# A minibinder against a Pseudodesulfovibrio VRR-NUC domain protein

## The starting design and its site

The starting design is a 79-residue helical minibinder against a VRR-NUC domain-containing protein from Pseudodesulfovibrio. All structures and binding outcomes here are computed, not measured.

Target sequence: MSGQETYSAAQIREMGGLDKLMRSERPTARPKGKKVVKTENATPLEHDEQVAFFEWAEGWLPEEFYALLWATPNGGHRFAAVAAKLKAEGVKAGVPDIFFAWARLGYHGMFIEMKRVKGGSISQDQKRMIEILRFAGFLVVVCKGCEEAREAMLNYTIGNGKEFEE

Starting binder sequence: QEVDVLKFIKLLDSLMDEISNESAKEIFKEMKEFIIEKIEEEGKDSISTEEIKFFAKKYFPDPYDFVFLFLLKQYNKAQ

Backbone model:
Amino acid sequence: MSGQETYSAAQIREMGGLDKLMRSERPTARPKGKKVVKTENATPLEHDEQVAFFEWAEGWLPEEFYALLWATPNGGHRFAAVAAKLKAEGVKAGVPDIFFAWARLGYHGMFIEMKRVKGGSISQDQKRMIEILRFAGFLVVVCKGCEEAREAMLNYTIGNGKEFEE
Amino acid sequence: QEVDVLKFIKLLDSLMDEISNESAKEIFKEMKEFIIEKIEEEGKDSISTEEIKFFAKKYFPDPYDFVFLFLLKQYNKAQ
């Protein structure tokens, strides 16, 4: 009850990201999505798509470049004290979920906004932030699921950028 | 370090089949053709990591050697 008054970036990562990475029952192969045992009609949540993307990216990218790929803090469901602390630390609404800090193709880096394959939407805060980041010289790609994010990564790392001009 | 030529060529073929980016596929195809020519002229069944770096930099020039490091990782993962 009283043990969670403040959080560091490492604690936030440990609460959400590291738990997933430390699970021993993960498949040895990298599946294209989370294991879907529960229902056939469920579209994976954007969290699940993001987890699958980072797992793929860790195997795809050289280690030096995987170190440049990270998730931004997001505003998920939180106690008010946690939300206020993160806002005070500079967390901003609408910042895309994923950043690749490698300048290529004339861009200063690539942001990825991860959405569910179906039913995802872009908030007004997200639309505004996407415009600001593009004006600032970043590539911003909205991806419906892990597969679109993988294609964006392929096109950004080994492509010539033609896919992003339109 | 030495890399088996046939396995490396098989890797390039596999990557070209998986990559949807047409410009990258074409460049990998050109690199593959160059490697095959050079290996046949020399009668080799292996190539060094230095040679792979040379091929990668020739066809994907960048100061960070992304493609060289990428190809080595994919090769090692496939073993």
């Amino acid at each position: 009850m009283s043990g969670q008054e403040t959080y560091s970036a490492a604690q936030i990562r440990e609460m959400g990201g590291l738990d997933k990475l430390m699970r021993s029952e993960r498949p040895t192969a990298r599946p294209k999505g989370k294991k879907v045992v529960k229902t056939e009609n469920a579209t994976p949540l954007e969290h699940d798509e993001q987890v699958a993307f980072f797992e793929w990216a860790e195997g795809w990218l050289p280690e030096e470049f995987y170190a440049l790929l990270w998730a931004t803090p997001n505003g998920g469901h939180r106690f008010a004290a946690v939300a206020a602390k993160l806002k005070a630390e500079g967390v901003k609404a609408g910042v895309p979920d994923i950043f690749f800090a490698w300048a290529r193709l004339g861009y200063h880096g690539m942001f990825i906004e991860m959405k569910r394959v179906k039913g995802g939407s872009i908030s007004q805060d997200q639309k505004r932030m996407i415009e600001i980041l593009r004006f600032a010289g970043f590539l911003v790609v909205v991806c419906k699921g892990c597969e679109e994010a993988r294609e964006a990564m392929l096109n950004y790392t080994i492509g010539n950028g033609k896919e992003f001009e339109e | 370090q030495e890399v088996d030529v046939l396995k490396f060529i098989k890797l390039l073929d596999s990557l070209m089949d998986e990559i949807s980016n047409e410009s990258a596929k074409e460049i990998f195809k050109e690199m593959k053709e160059f490697i095959i020519e050079k290996i046949e002229e020399e009668g080799k069944d292996s190539i060094s990591t230095e040679e792979i770096k040379f091929f990668a930099k020739k066809y994907f020039p960048d100061p960070y050697d992304f493609v060289f490091l990428f190809l080595l990782k994919q090769y090692n993962k496939a073993q």

The binder's helix 4 lies along the target's Glu58 to Phe65 stretch. On that helix, Phe66 sits among the target's Leu61, Pro62, Phe65, Trp102, Thr157 and Ile158, with Tyr64, Leu69 and Phe70 packing nearby. Further along, Lys73, Gln74 and Lys77 hydrogen bond to the target backbone from Glu58 to Leu61.

A second patch forms around the binder's helix 2 and the loop before it. Ile19, Ala24 and Phe28 rest on the target's Ile158, while Ser20 hydrogen bonds to the target's Glu151, and Asn21 to its Asn155 and Glu163.

Each trial edits the binder and is compared with the parent, meaning the best design so far.

## Around the target's Ile158, Trp60 and Asn160

Trial 1 is Ala24→Gly, and predicted binding decreases. The alanine methyl on helix 2 packs against the target's Ile158, whereas glycine hardly reaches it. The binder's Phe70 picks up a contact with Ile158, but this apparently does not make up for the loss. Glycine also tends to destabilize helices, which may add to the cost.

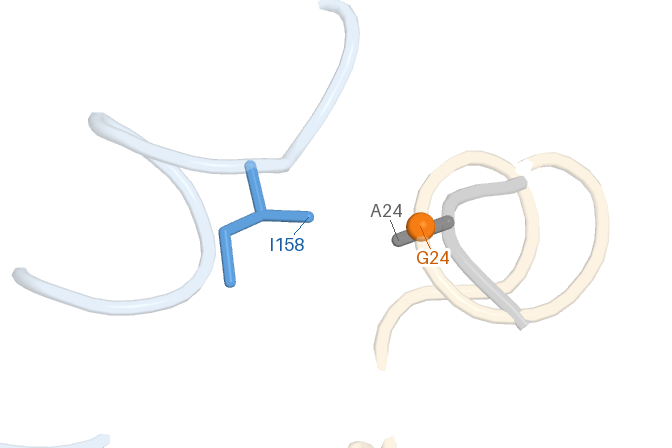
Ala24→Gly beside the target's Ile158, with the old side chain in gray, the new one in orange and target residues in blue. In every panel, a dashed line is a polar contact in that particular model; the text counts only contacts that most of the models share.

Trial 2, Gln74→Tyr, gives an impaired binder in the model. The glutamine on helix 4 hydrogen bonds to the backbone of the target's Gly59 and Trp60. Tyrosine keeps the Gly59 bond but only packs against Trp60, and the binder shifts. Its Pro63 gains contact with the target's Arg104, while its Tyr64 leaves the target's Phe65 and Trp102. The ring seems a poor substitute for an amide that can meet the backbone.

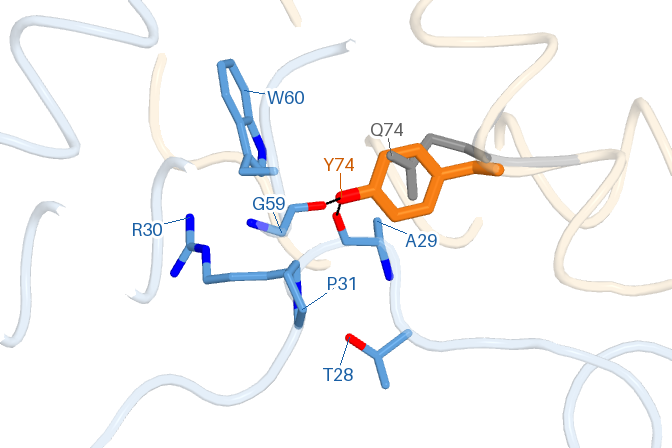
Gln74→Tyr, with the old binder laid onto the new pose, showing the target's Gly59, Trp60 and Thr28 to Pro31.

In trial 3, Leu15→Tyr, the modelled complex is likely looser than the parent's. Both side chains on helix 1 only graze the target's Trp60, so the contacts do not explain the result. The parent stays.

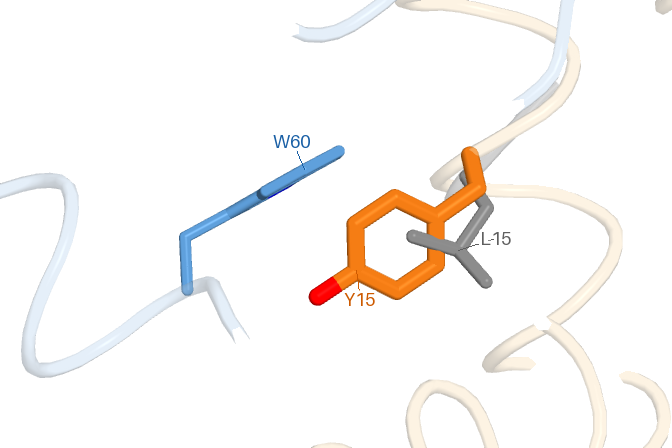
Leu15→Tyr near the target's Trp60.

For trial 4, Ser23→Asn, the prediction is favorable. Serine on helix 2 makes only glancing contact with the target's Gly159 and Asn160, while the longer asparagine packs against Asn160. It probably gains by reaching this polar loop with a side chain that is itself polar. The edit is carried forward in the new parent.

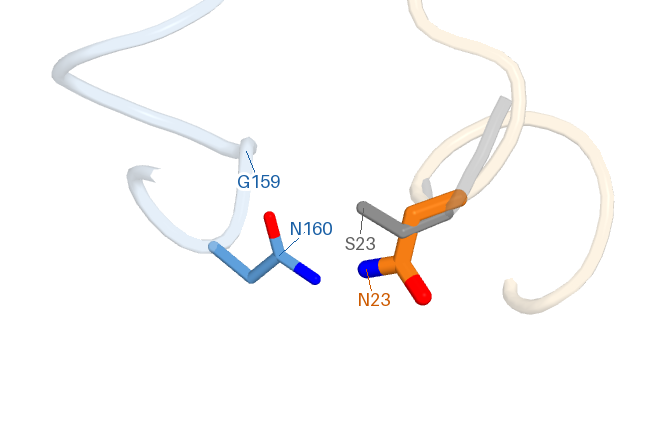
Ser23→Asn beside the target's Gly159 and Asn160.

## The target's Gly59–Trp60 edge and Leu154–Ile158 patch

Trial 5 introduces Gln74→Val, which is expected to lower binding. Valine is short and has no side-chain hydrogen-bonding group, and the position loses both backbone bonds and any lasting contact with the target. The binder moves, forming new contacts that include a salt bridge from its Asp62 to the target's Arg104. However, its Ile19 and Asn21 leave the target's Leu154, and its Asn23 leaves Asn160. The lost bonds may have helped hold the whole binder in register.

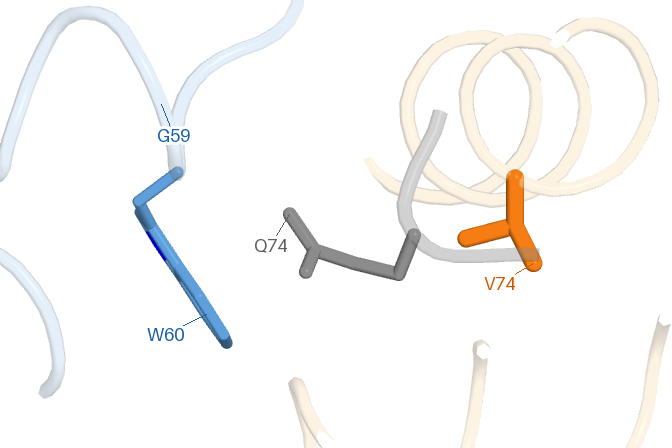
Gln74→Val beside the target's Gly59 and Trp60.

Trial 6, Phe70→Tyr, is classed as reducing predicted affinity. Both rings pack on the target's Trp60 and Pro62, and tyrosine adds a hydrogen bond to Trp60. The contacts alone therefore do not account for the decline. One possibility is that removing water from the hydroxyl costs more than the new bond returns.

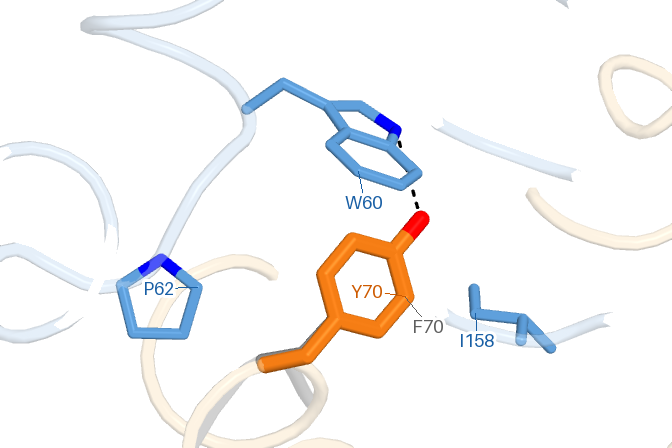
Phe70→Tyr with the target's Trp60, Pro62 and Ile158.

With Ile19→Val in trial 7, computed binding goes down. In the parent, this loop isoleucine spans the target's Leu154 and Ile158. Valine, one carbon smaller, reaches only Leu154. The binder's Phe70 again gains contact with Ile158, but the patch appears to need a side chain long enough to cover both residues.

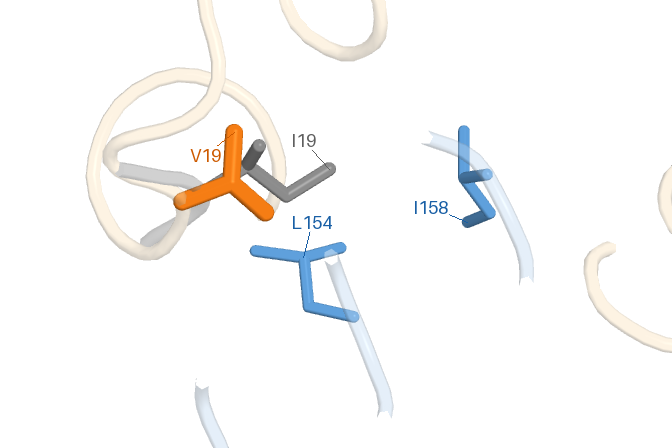
Ile19→Val against the target's Leu154 and Ile158.

The model's verdict on trial 8, Gln74→Arg, is a weaker binder. Arginine can donate hydrogen bonds, yet here it makes neither of glutamine's and only brushes the target's Trp60. The binder's Lys77 also loses its bond to the target's Gly59 backbone, although Lys73 gains one. Tyrosine, valine and arginine all give up the bond to the Trp60 backbone, which suggests that glutamine's length and amide geometry are what suit this spot.

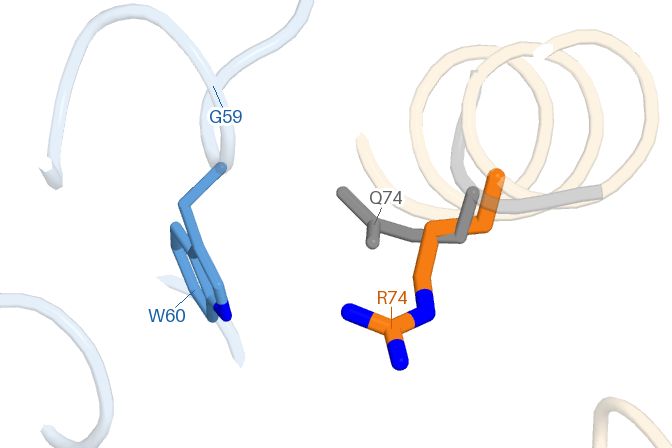
Gln74→Arg beside the target's Gly59 and Trp60.

In trial 9, Ala24→Phe, the predicted complex is much looser than the parent's. The ring keeps alanine's contact with the target's Ile158 and adds Gly159, and other contacts appear, including the binder's Phe28 on Ile158. But the binder's Ile19 loses Ile158, and its Asn21 loses both its packing on the target's Leu154 and its hydrogen bond to Asn155. The bulk probably pushes the neighbouring loop away. Taken with glycine, this points to a space about the size of a methyl group.

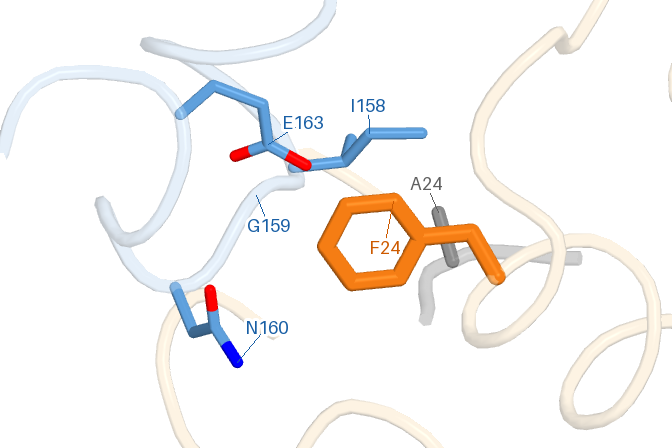
Ala24→Phe with the target's Ile158, Gly159, Asn160 and Glu163.

## The surface around the target's Pro62, and its Asn160 loop

The computed call on trial 10, Phe66→Leu, is strongly unfavorable. Phenylalanine on helix 4 touches the target's Leu61, Pro62, Phe65, Trp102, Thr157 and Ile158, linking both stretches of the site. With leucine, the model cannot place the binder reliably, so the new contacts are unknown. Hydrophobicity alone seems insufficient, perhaps because leucine is smaller and lacks a flat face.

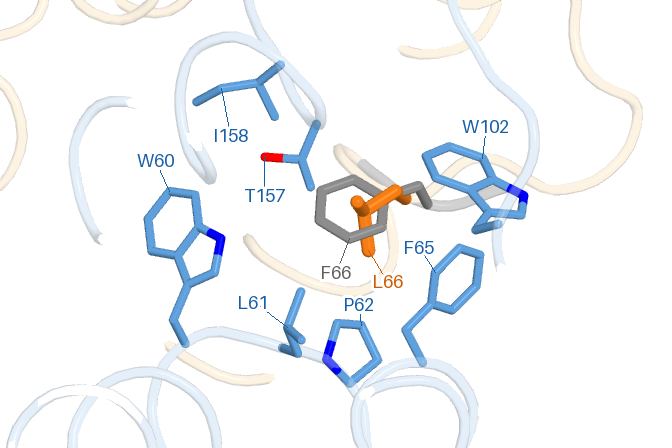
Phe66→Leu among the target's Trp60, Leu61, Pro62, Phe65, Trp102, Thr157 and Ile158.

Introducing Asn23→Leu in trial 11 is predicted to lower binding. Leucine packs on the target's Asn160 just as asparagine does, but the binder's Ile19 and Ala24 both come off the target's Ile158, which Phe70 now touches. Reaching Asn160 is evidently not enough. Asparagine may be preferred because it goes further than serine without unsettling the adjacent packing.

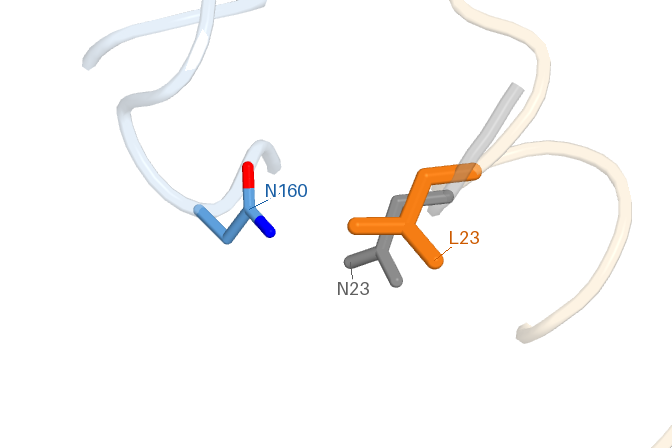
Asn23→Leu beside the target's Asn160.

Trial 12, Phe66→Gln, is classed as sharply reducing predicted affinity. It puts a flexible polar amide where the ring meets a largely nonpolar hollow, and no trustworthy binding pose emerges. Poor filling and the cost of burying an amide are plausible causes, though there are no reliable contacts to confirm them.

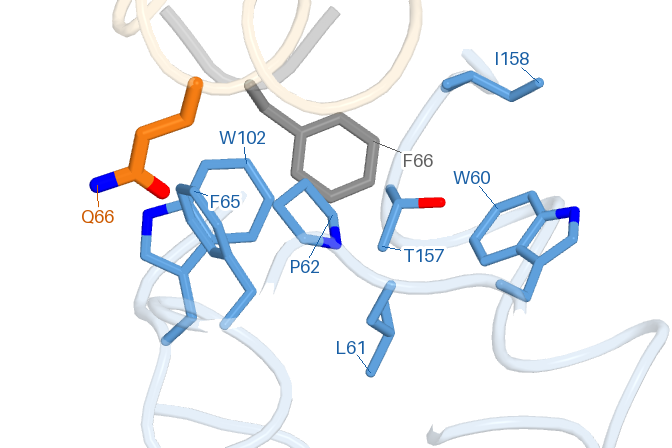
Phe66→Gln, with the variant laid onto the parent's pose, among target residues including Leu61, Pro62, Phe65, Trp102 and Ile158.

Trial 13 is Lys73→Asp, and predicted binding falls steeply. Lysine reaches from helix 4 to hydrogen bond with the backbone of the target's Glu58 and Leu61, and lies against Gly59 and Leu61. Aspartate touches only the target's Pro62, and the binder changes position. A short carboxylate cannot donate to backbone carbonyls as lysine can, and the target's nearby Glu58 and Glu63 may also repel it.

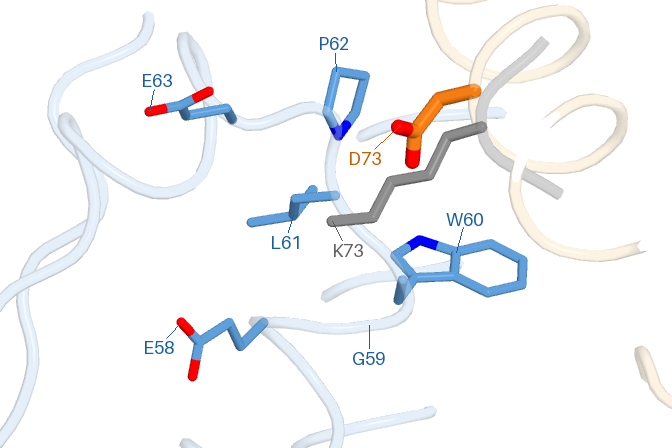
Lys73→Asp beside the target's Glu58 to Glu63 stretch.

Trial 14, Phe66→Trp, gives a severely impaired binder in the model. Tryptophan preserves aromatic character, but once more the binder's placement is uncertain. The double ring may be too large for the hollow that phenylalanine occupies. Since smaller, polar and larger replacements all fare much worse, the position appears to depend on a close match of shape.

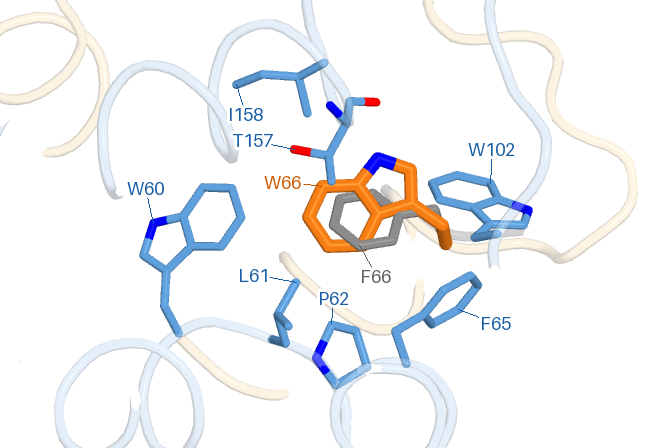
Phe66→Trp, with the variant laid onto the parent's pose, among target residues including Leu61, Pro62, Phe65, Trp102 and Ile158.

## Binder positions facing the target's Trp102, Trp60 and Pro62

In trial 15, Pro63→Asn, the modelled complex is likely tighter than the parent's. The proline, in the loop before helix 4, has no persistent contact with the target. Asparagine packs on the target's Trp102 and Arg104 and hydrogen bonds to the Thr157 backbone. These additions seem to outweigh the loss of contact between the binder's Tyr64 and the target's Phe65. The edit joins Ser23→Asn in the new parent.

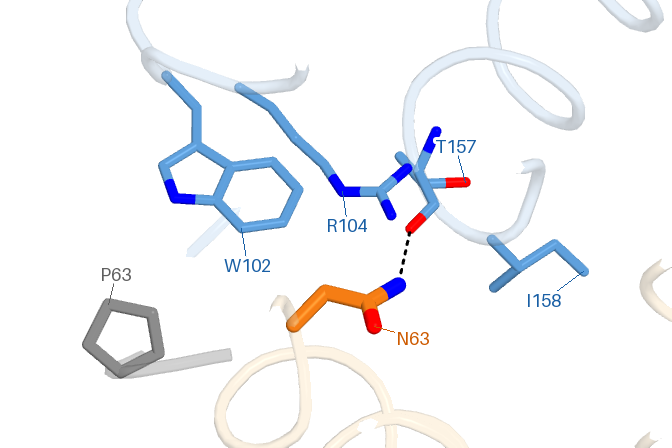
Pro63→Asn, with the old binder laid onto the new pose, showing the target's Trp102, Arg104, Thr157 and Ile158.

For trial 16, Glu18→Asp, the prediction is neutral. Glutamate on helix 1 only skims the target's Trp60, and the shorter aspartate keeps the charge but holds no regular contact. Although the pose moves, there was probably little here to lose. The parent is retained.

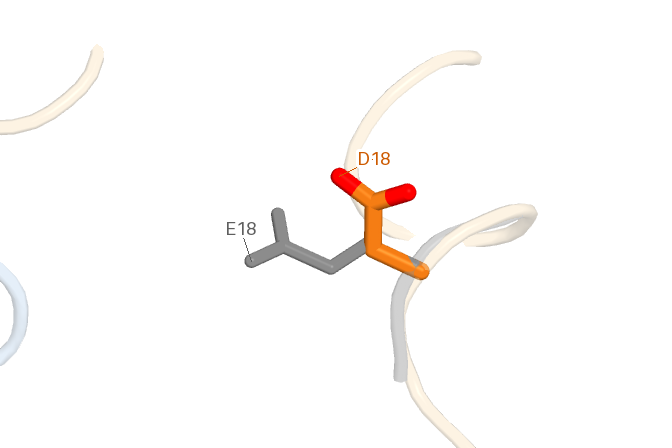
Glu18→Asp, with the old binder laid onto the new pose and no target residue close enough to be drawn.

Trial 17 introduces Leu69→Ala, which is expected to leave binding about as it is. Both residues pack from helix 4 onto the target's Pro62, so the rest of the leucine side chain seems to add little. The edit is not carried forward.

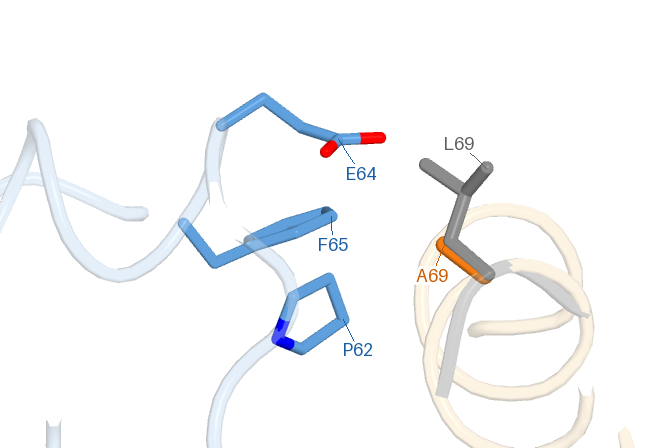
Leu69→Ala with the target's Pro62, Glu64 and Phe65.

## The resulting complex

The best design is the one from trial 15, carrying Ser23→Asn + Pro63→Asn. It is predicted to bind far better than the starting design, and its interface is modelled with confidence.

Final binder sequence: QEVDVLKFIKLLDSLMDEISNENAKEIFKEMKEFIIEKIEEEGKDSISTEEIKFFAKKYFPDNYDFVFLFLLKQYNKAQ

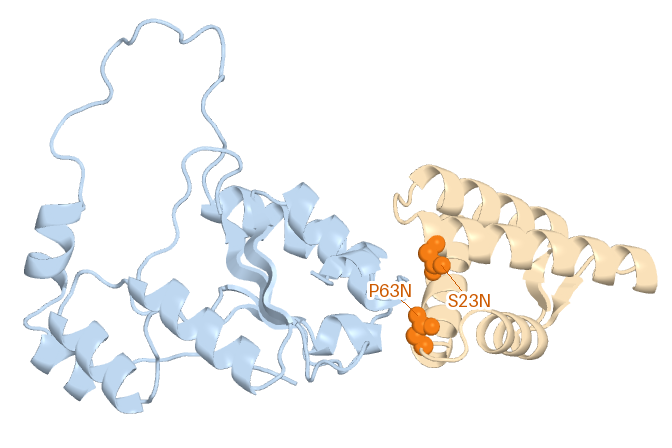
The whole final complex, with the target in pale blue, the binder in pale orange and the side chains that differ from the start as orange spheres.

## What the target wants from a binder

The predictions favor a closely fitted nonpolar centre. The binder's Phe66 fills the hollow between the target's Pro62, Phe65, Trp102 and Ile158, and neither leucine, glutamine nor tryptophan can stand in for it. Beside it, binder position 70 prefers phenylalanine to tyrosine. Over the target's Leu154 and Ile158, the binder needs the reach of Ile19 and the small methyl of Ala24.

Around that centre, the predictions favor polar side chains that meet the target's backbone: Lys73 to Glu58 and Leu61, Gln74 to Trp60, and Asn63 to Thr157. The binder's Asn23 extends the interface onto the target's Asn160. Its Ser20, Asn21 and Lys77 also form hydrogen bonds, but were not edited, so their importance is untested.

The changes to avoid in the binder are aspartate at 73, a bulky ring or glycine at 24, leucine at 23, and tyrosine at 15, along with replacements at 74 that lose the Trp60 backbone bond. Aspartate at 18 and alanine at 69 are tolerated. An added contact is no guarantee of a predicted gain, especially when it displaces neighbours that already fit.